Scientist: A lone arginine sits on a strand of this site, among aromatic and acidic residues. It belongs to an ACT domain-containing protein from Planctomycetaceae, and our binder is a helical miniprotein.

Target sequence: MSLERDDEAPSGGGSKTTAPPPPGDGDADSSGGGVGTIAPPRTARGRDWAALRQFSVFLENRVGKLADLTRTLEEAGLRIVGLSIQDAADSAVARLIVDDYERAHELFELSGFCTFESDVVVVELPNVDSPITDACRTLLRAELDVHYAYTIALPDTPRGGLAIYVDDVDLALAVLGNSRLTVVTEGDLKSRFD

Starting binder: NEEEILILEKLMLILFRYLPKGVTPSREDFKKDMGDGFSEEALDELFEMFLEVYEEFRDDGDFSESEALEAFKEIVKQHPEDFRRFRRRR

Backbone model:
Amino acid sequence: MSLERDDEAPSGGGSKTTAPPPPGDGDADSSGGGVGTIAPPRTARGRDWAALRQFSVFLENRVGKLADLTRTLEEAGLRIVGLSIQDAADSAVARLIVDDYERAHELFELSGFCTFESDVVVVELPNVDSPITDACRTLLRAELDVHYAYTIALPDTPRGGLAIYVDDVDLALAVLGNSRLTVVTEGDLKSRFD
Amino acid sequence: NEEEILILEKLMLILFRYLPKGVTPSREDFKKDMGDGFSEEALDELFEMFLEVYEEFRDDGDFSESEALEAFKEIVKQHPEDFRRFRRRR
């Protein structure tokens, strides 16, 4: 194995409008990007601003790296809105929602953290007896696979919100749009902290 | 897509679960850690590719976590049809 060009910066964390989810069963394949109806598709735009982008930050030395992570965000004036940690022995993955995605993305690009990005759906927790159950049930009735969820802090919303990772974000957003749950978009989140 | 990113997260977690132990996971351990929702063929392919990255990461002192992540990203992108939930139900 050759390591001469070993400082390849993994720039995988970009905001790709490209969640052109290949589940699309590759339509027009080729060269034209083949949009048969309109160009460019407006669904990508709706998806890009309707779901929140979550950072998954790998903490290979959990104690030291978590302290580094929180310090780095604090020094940049960024707020962690939601945090969920999944352990793997001495290591962990920290799932984060940050108030300003673009600034967080730039920060992580320049940092030494190993990160992934993914879309989550965020809803305000409703004023009912079992708000988390109600939110999850709404998605489960549509046969969405909810892989995990965690609560988040929202200003102006004393009960907070719930970040939900599902297998089909577009379907989830459509289902929630026909429900009484309020979806928090990325723009909404940022404006709540302005 | 969302399932590909979840698979990527799982591959990285499995890497770091076994690396500190100095033990290469068995095929059965890998399949258990990946969980349900994959065809046996997909799991076998993923395991072979995981092993190539895992052994290189373990054996090469200069191989970084970011390089493992990029290798796994490439693997997941190249095999998207094997990981769709719909296909595993045929």

Colleague: Every structure and binding effect we discuss is computed, not measured.

Scientist: The first variant has L to E at position 6 and E to D at position 56. Binder L6 rests on target H147 and Y165, while E56 has no steady partner. What happens?

Colleague: Predicted binding is weaker than for the starting design, our incumbent, and no reliable pose emerges. A carboxylate probably suits those rings poorly, though neither replacement is tested alone.

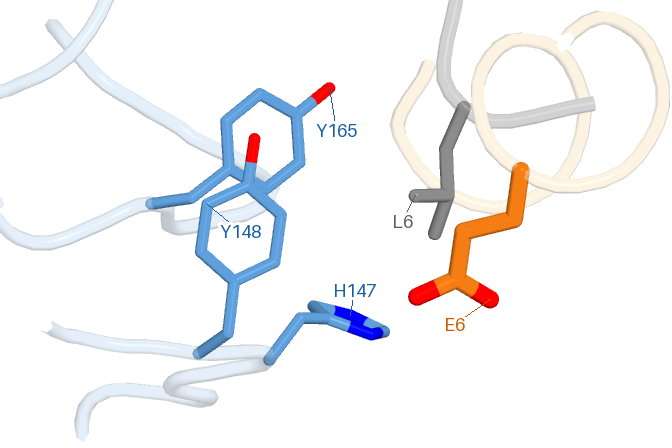
L to E at position 6 by target H147, Y148 and Y165, with the old side chain gray, the new orange and the target blue. The close-ups each come from a single predicted structure, whose polar contacts are dashed; only those that persist from model to model count as bonds in the text.

Scientist: What about E to R at position 70, where the glutamate lies near the like charge of target E8?

Colleague: Computed binding hardly changes. The arginine finds no lasting partner, suggesting that the repulsion matters little.

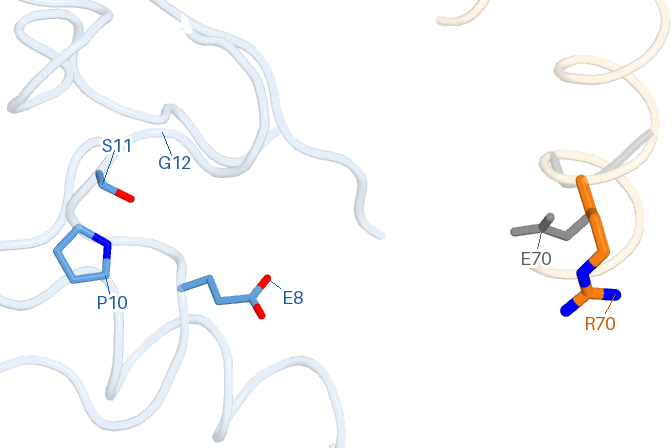
E to R at position 70 near target E8 and P10.

Scientist: Take L to Y at position 6, L to Q at position 13 and L to R at position 69. These leucines touch target H147 and Y165; Q86, A88 and V93; and C114 and F116, respectively.

Colleague: That variant is predicted to bind far more weakly, with no dependable pose. Polar groups at 13 and 69 may spoil hydrophobic packing, but the three effects cannot be separated.

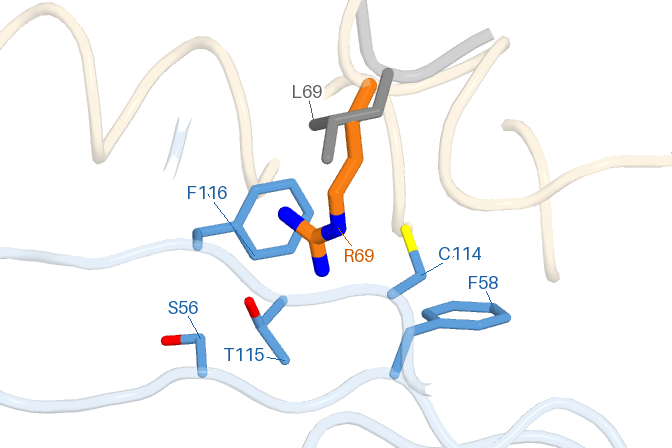
L to R at position 69, overlaid on the earlier pose, by target F58, C114 and F116.

Scientist: And E to Q at position 9 with E to D at position 65? Binder E9 touches target V93 and forms a salt bridge with R95, while E65 sits near target E60.

Colleague: Computed binding goes down, and the placement is uncertain. Neutral glutamine cannot form that salt bridge, a plausible cause, although the aspartate may contribute.

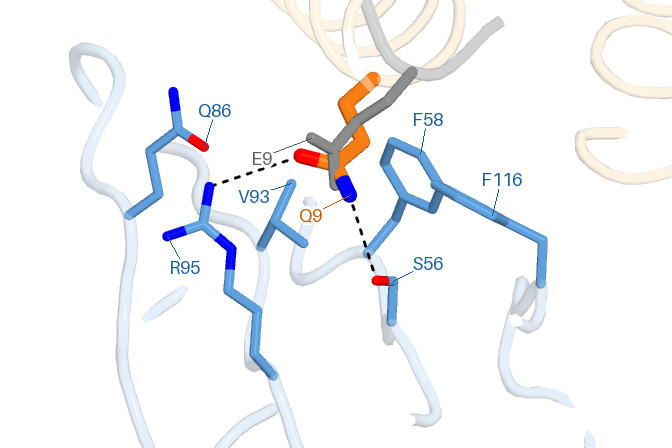
E to Q at position 9 by target V93 and R95.

Scientist: Suppose we make L to T at position 8, which lacks a steady contact, and E to D at position 70, near target E8.

Colleague: Predicted binding stays about level. Neither new side chain engages the target, so both seem peripheral here.

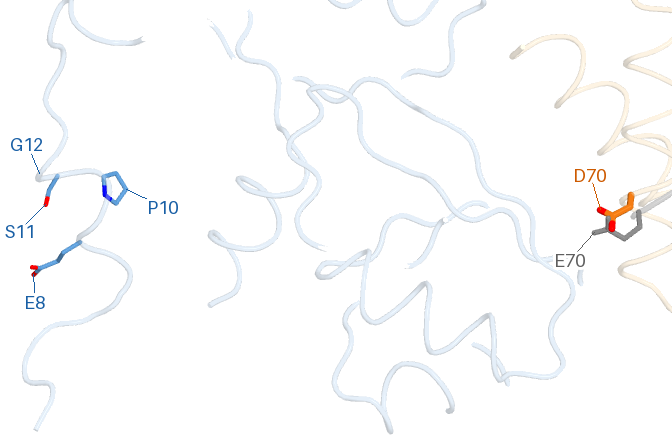
E to D at position 70 near target E8 and P10.

Scientist: How about E to W at position 2 and M to I at position 12? Binder E2 lies near target D119, touches Y165 and V169, and hydrogen-bonds to Y165 through backbone. M12 grazes target F58 and C114.

Colleague: The pair is expected to reduce affinity, and leaves no convincing pose. Tryptophan may be too bulky, or branched isoleucine may fit the helix poorly.

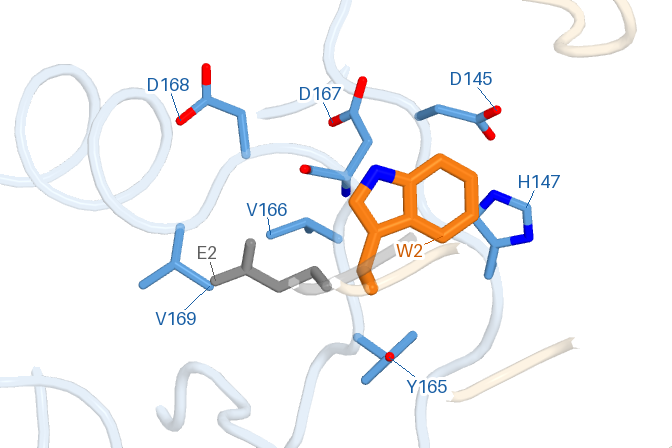
E to W at position 2 by target Y165, D167 and V169.

Scientist: Then consider E to N at position 2, that same glutamate, with F to I at position 83, which has no regular partner.

Colleague: This variant is predicted to bind more tightly and becomes the incumbent. In a shifted pose, N2 keeps its Y165 contacts and hydrogen-bonds to the backbone of target D119 and V166. Its amide can donate hydrogen bonds and avoids repelling D119. That is the likelier explanation, since I83 stays out of contact, but it is not isolated.

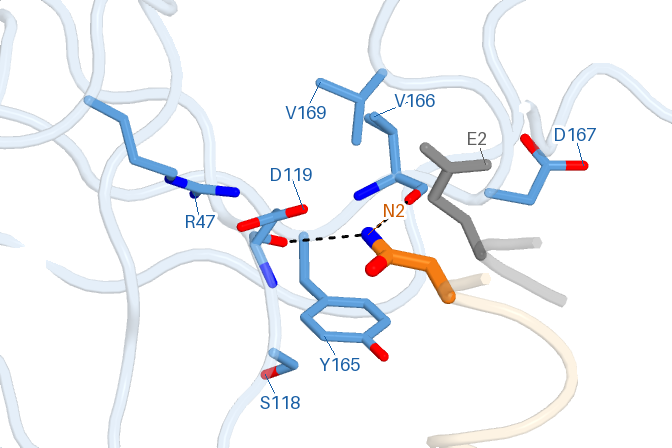
E to N at position 2 by target D119, Y165 and V166.

Scientist: Next come M to L at position 12, now resting on target F58, and R to D at position 87, without a stable contact.

Colleague: Computed binding is essentially unchanged. L12 reaches target F116 as well as F58, and D87 stays free. Either hydrophobic side chain seems adequate at 12.

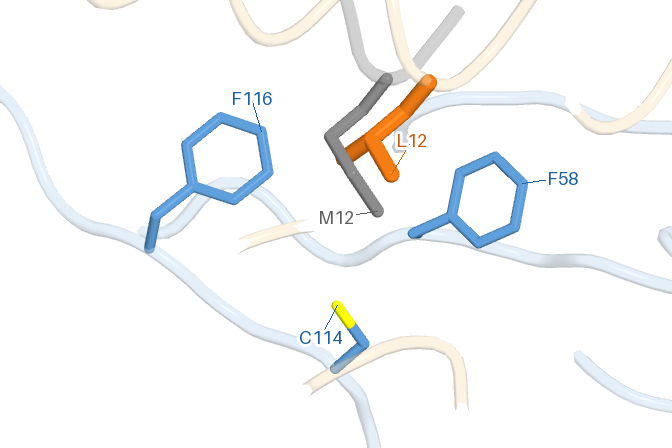
M to L at position 12 by target F58 and F116.

Scientist: What of I to T at position 5, which lies against target F116 and S118, plus R to E at position 88, which has no fixed partner?

Colleague: Little effect on affinity is expected. T5 keeps the same neighbors and E88 finds none. This spot apparently tolerates a small polar group.

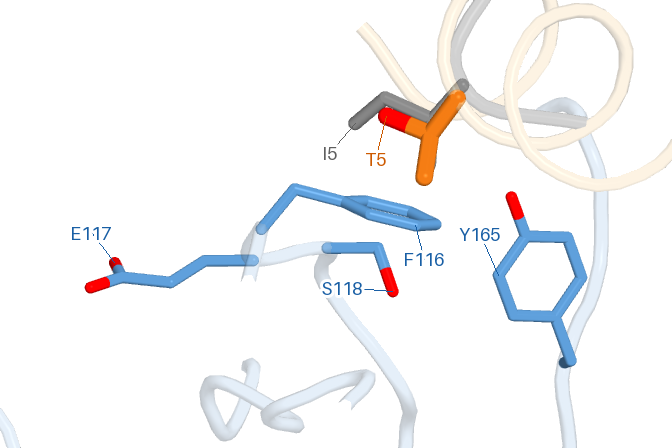
I to T at position 5 by target F116 and S118.

Scientist: And R to E at position 88 again, with L to I at position 13, currently against target A88 and V93?

Colleague: Again, predicted binding is similar. I13 keeps both contacts and reaches Q86, as suits a side chain of equal size and similar greasiness.

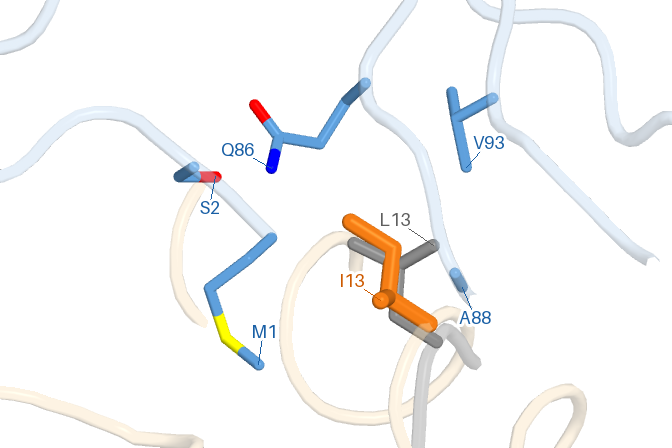
L to I at position 13 by target Q86, A88 and V93.

Scientist: Now pair L to Y at position 6 with E to L at position 65. Binder L6 touches target H147 and Y165, and E65 presses on target C114 and the like-charged E60.

Colleague: Computed binding goes up, giving a new incumbent. Y6 adds target Y148 to its neighbors, while L65 keeps its packing without the charge. As the pose adjusts, binder E3 hydrogen-bonds to H147 and binder R90 loses a salt bridge to target D145. Aromatic packing and reduced repulsion could both help. The tyrosine also appeared in the earlier triple replacement, which casts suspicion on its companions there.

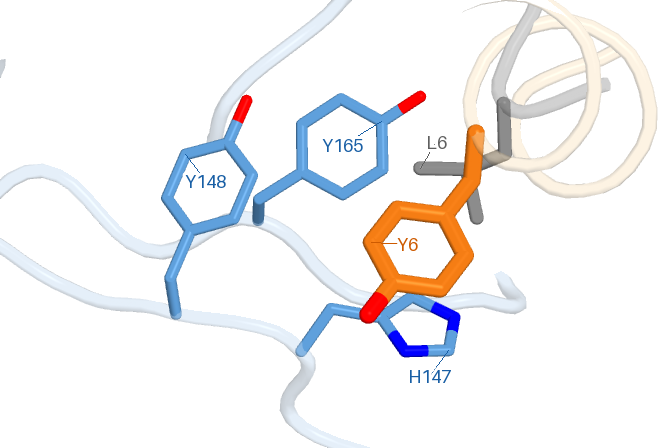
L to Y at position 6 by target H147, Y148 and Y165.

Scientist: What does L to F at position 69 do alone? The leucine sits on target F58, C114 and F116.

Colleague: It is expected to enhance affinity, and is carried forward. F69 contacts F58, C114 and T115, and binder E9 gains a hydrogen bond to target S56. The larger ring probably covers this hydrophobic patch better, and no other replacement shares the credit.

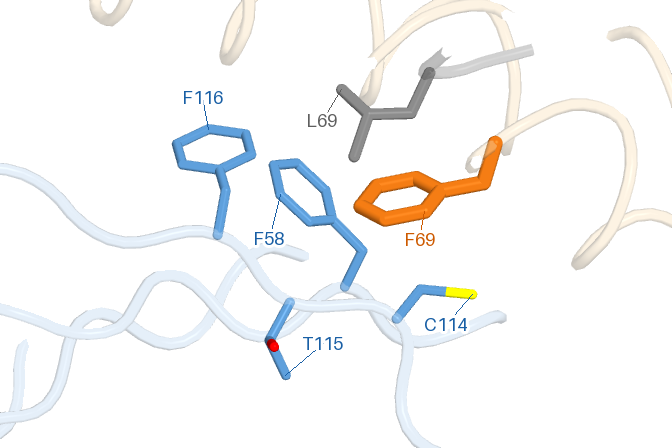
L to F at position 69 by target F58, C114, T115 and F116.

Scientist: Try I to L at position 5, F to M at position 16 and F to L at position 63. Binder I5 touches target F116 and S118, F16 touches target F58, L59, E60 and C114, and F63 has no consistent contact.

Colleague: Predicted binding is stronger, so this becomes the incumbent. L5 keeps the same partners, M16 lies on F58 and S91, and L63 remains free. Binder S66 now meets C114, while some packing elsewhere is lost. Flexible methionine might ease the fit, but the contacts do not single out a cause.

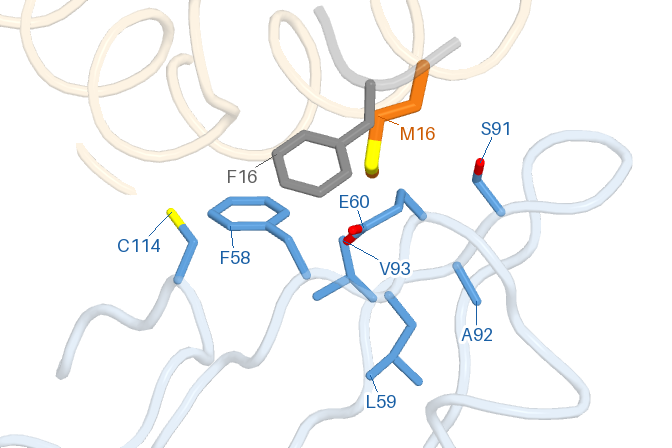
F to M at position 16 by target F58, E60 and S91.

Scientist: How do E to R at position 70 and E to N at position 74 fare? Neither glutamate holds the target at this stage.

Colleague: The variant is predicted to bind more weakly. Neither new residue makes steady contact. Binder S66 leaves target C114, but binder R89 gains a salt bridge to target D145, so the contacts offer no clear explanation.

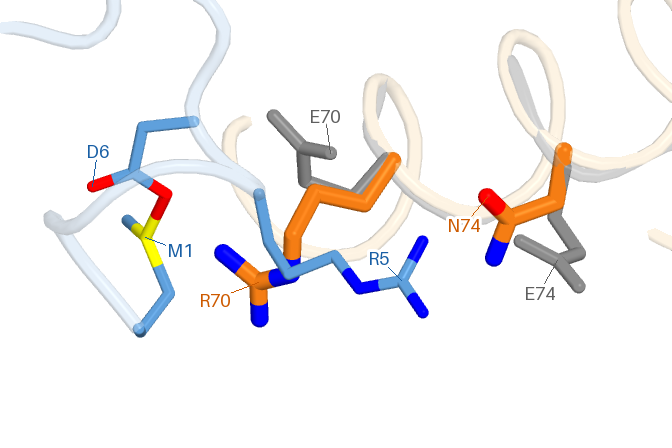
E to R at position 70 and E to N at position 74, with the old binder overlaid on the new pose, near target M1, R5 and D6.

Scientist: And N to S at position 1 with A to L at position 42, both without steady target partners?

Colleague: Computed binding barely moves. Both stay out of contact, which probably explains it.

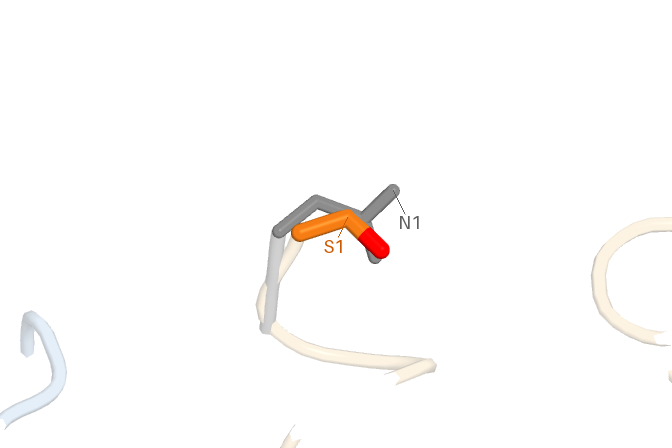
N to S at position 1, with no target residue close enough to draw.

Scientist: Consider E to V at position 9 and R to W at position 17. Binder E9 hydrogen-bonds to target S56, pairs with R95 and touches V93 and F116. Binder R17 rests on target A88.

Colleague: Predicted binding is much weaker. V9 retains only F116, while W17 touches A88 and A89. Losing the salt bridge and hydrogen bond is the likely cause, in line with the glutamine variant, though both carry a second replacement.

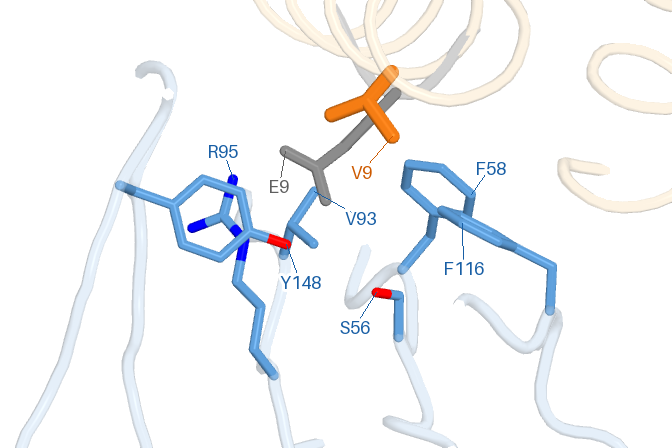
E to V at position 9 by target S56, R95 and F116.

Scientist: Which design comes out best overall?

Colleague: The incumbent carrying N2, L5, Y6, M16, L63, L65, F69 and I83. It is predicted to bind far more tightly than the start, with a confidently modelled interface.

Final binder: NNEELYILEKLMLILMRYLPKGVTPSREDFKKDMGDGFSEEALDELFEMFLEVYEEFRDDGDLSLSEAFEAFKEIVKQHPEDIRRFRRRR

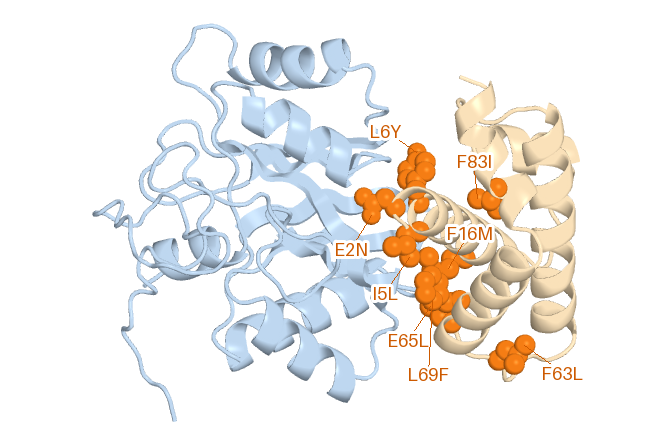
The final complex, with the target pale blue, the binder pale orange and side chains that differ from the start as orange spheres.

Scientist: So what does this target want from a binder?

Colleague: The predictions favor a mostly hydrophobic face on the first and fourth helices, with well-placed polar groups. On the first, they favor a small amide at 2 for the target backbone, tyrosine at 6 among H147, Y148 and Y165, and glutamate at 9 for R95 and S56. Leucine or methionine at 5, 12, 13 and 16 supplies packing, with some latitude. On the fourth, they favor uncharged leucine at 65 beside target E60, and phenylalanine at 69 against F58 and F116.

With the caution that these replacements come in combinations, the predictions argue against removing the acid at 9, tryptophan at 2, charge at 6 or 69, and a polar group at 13.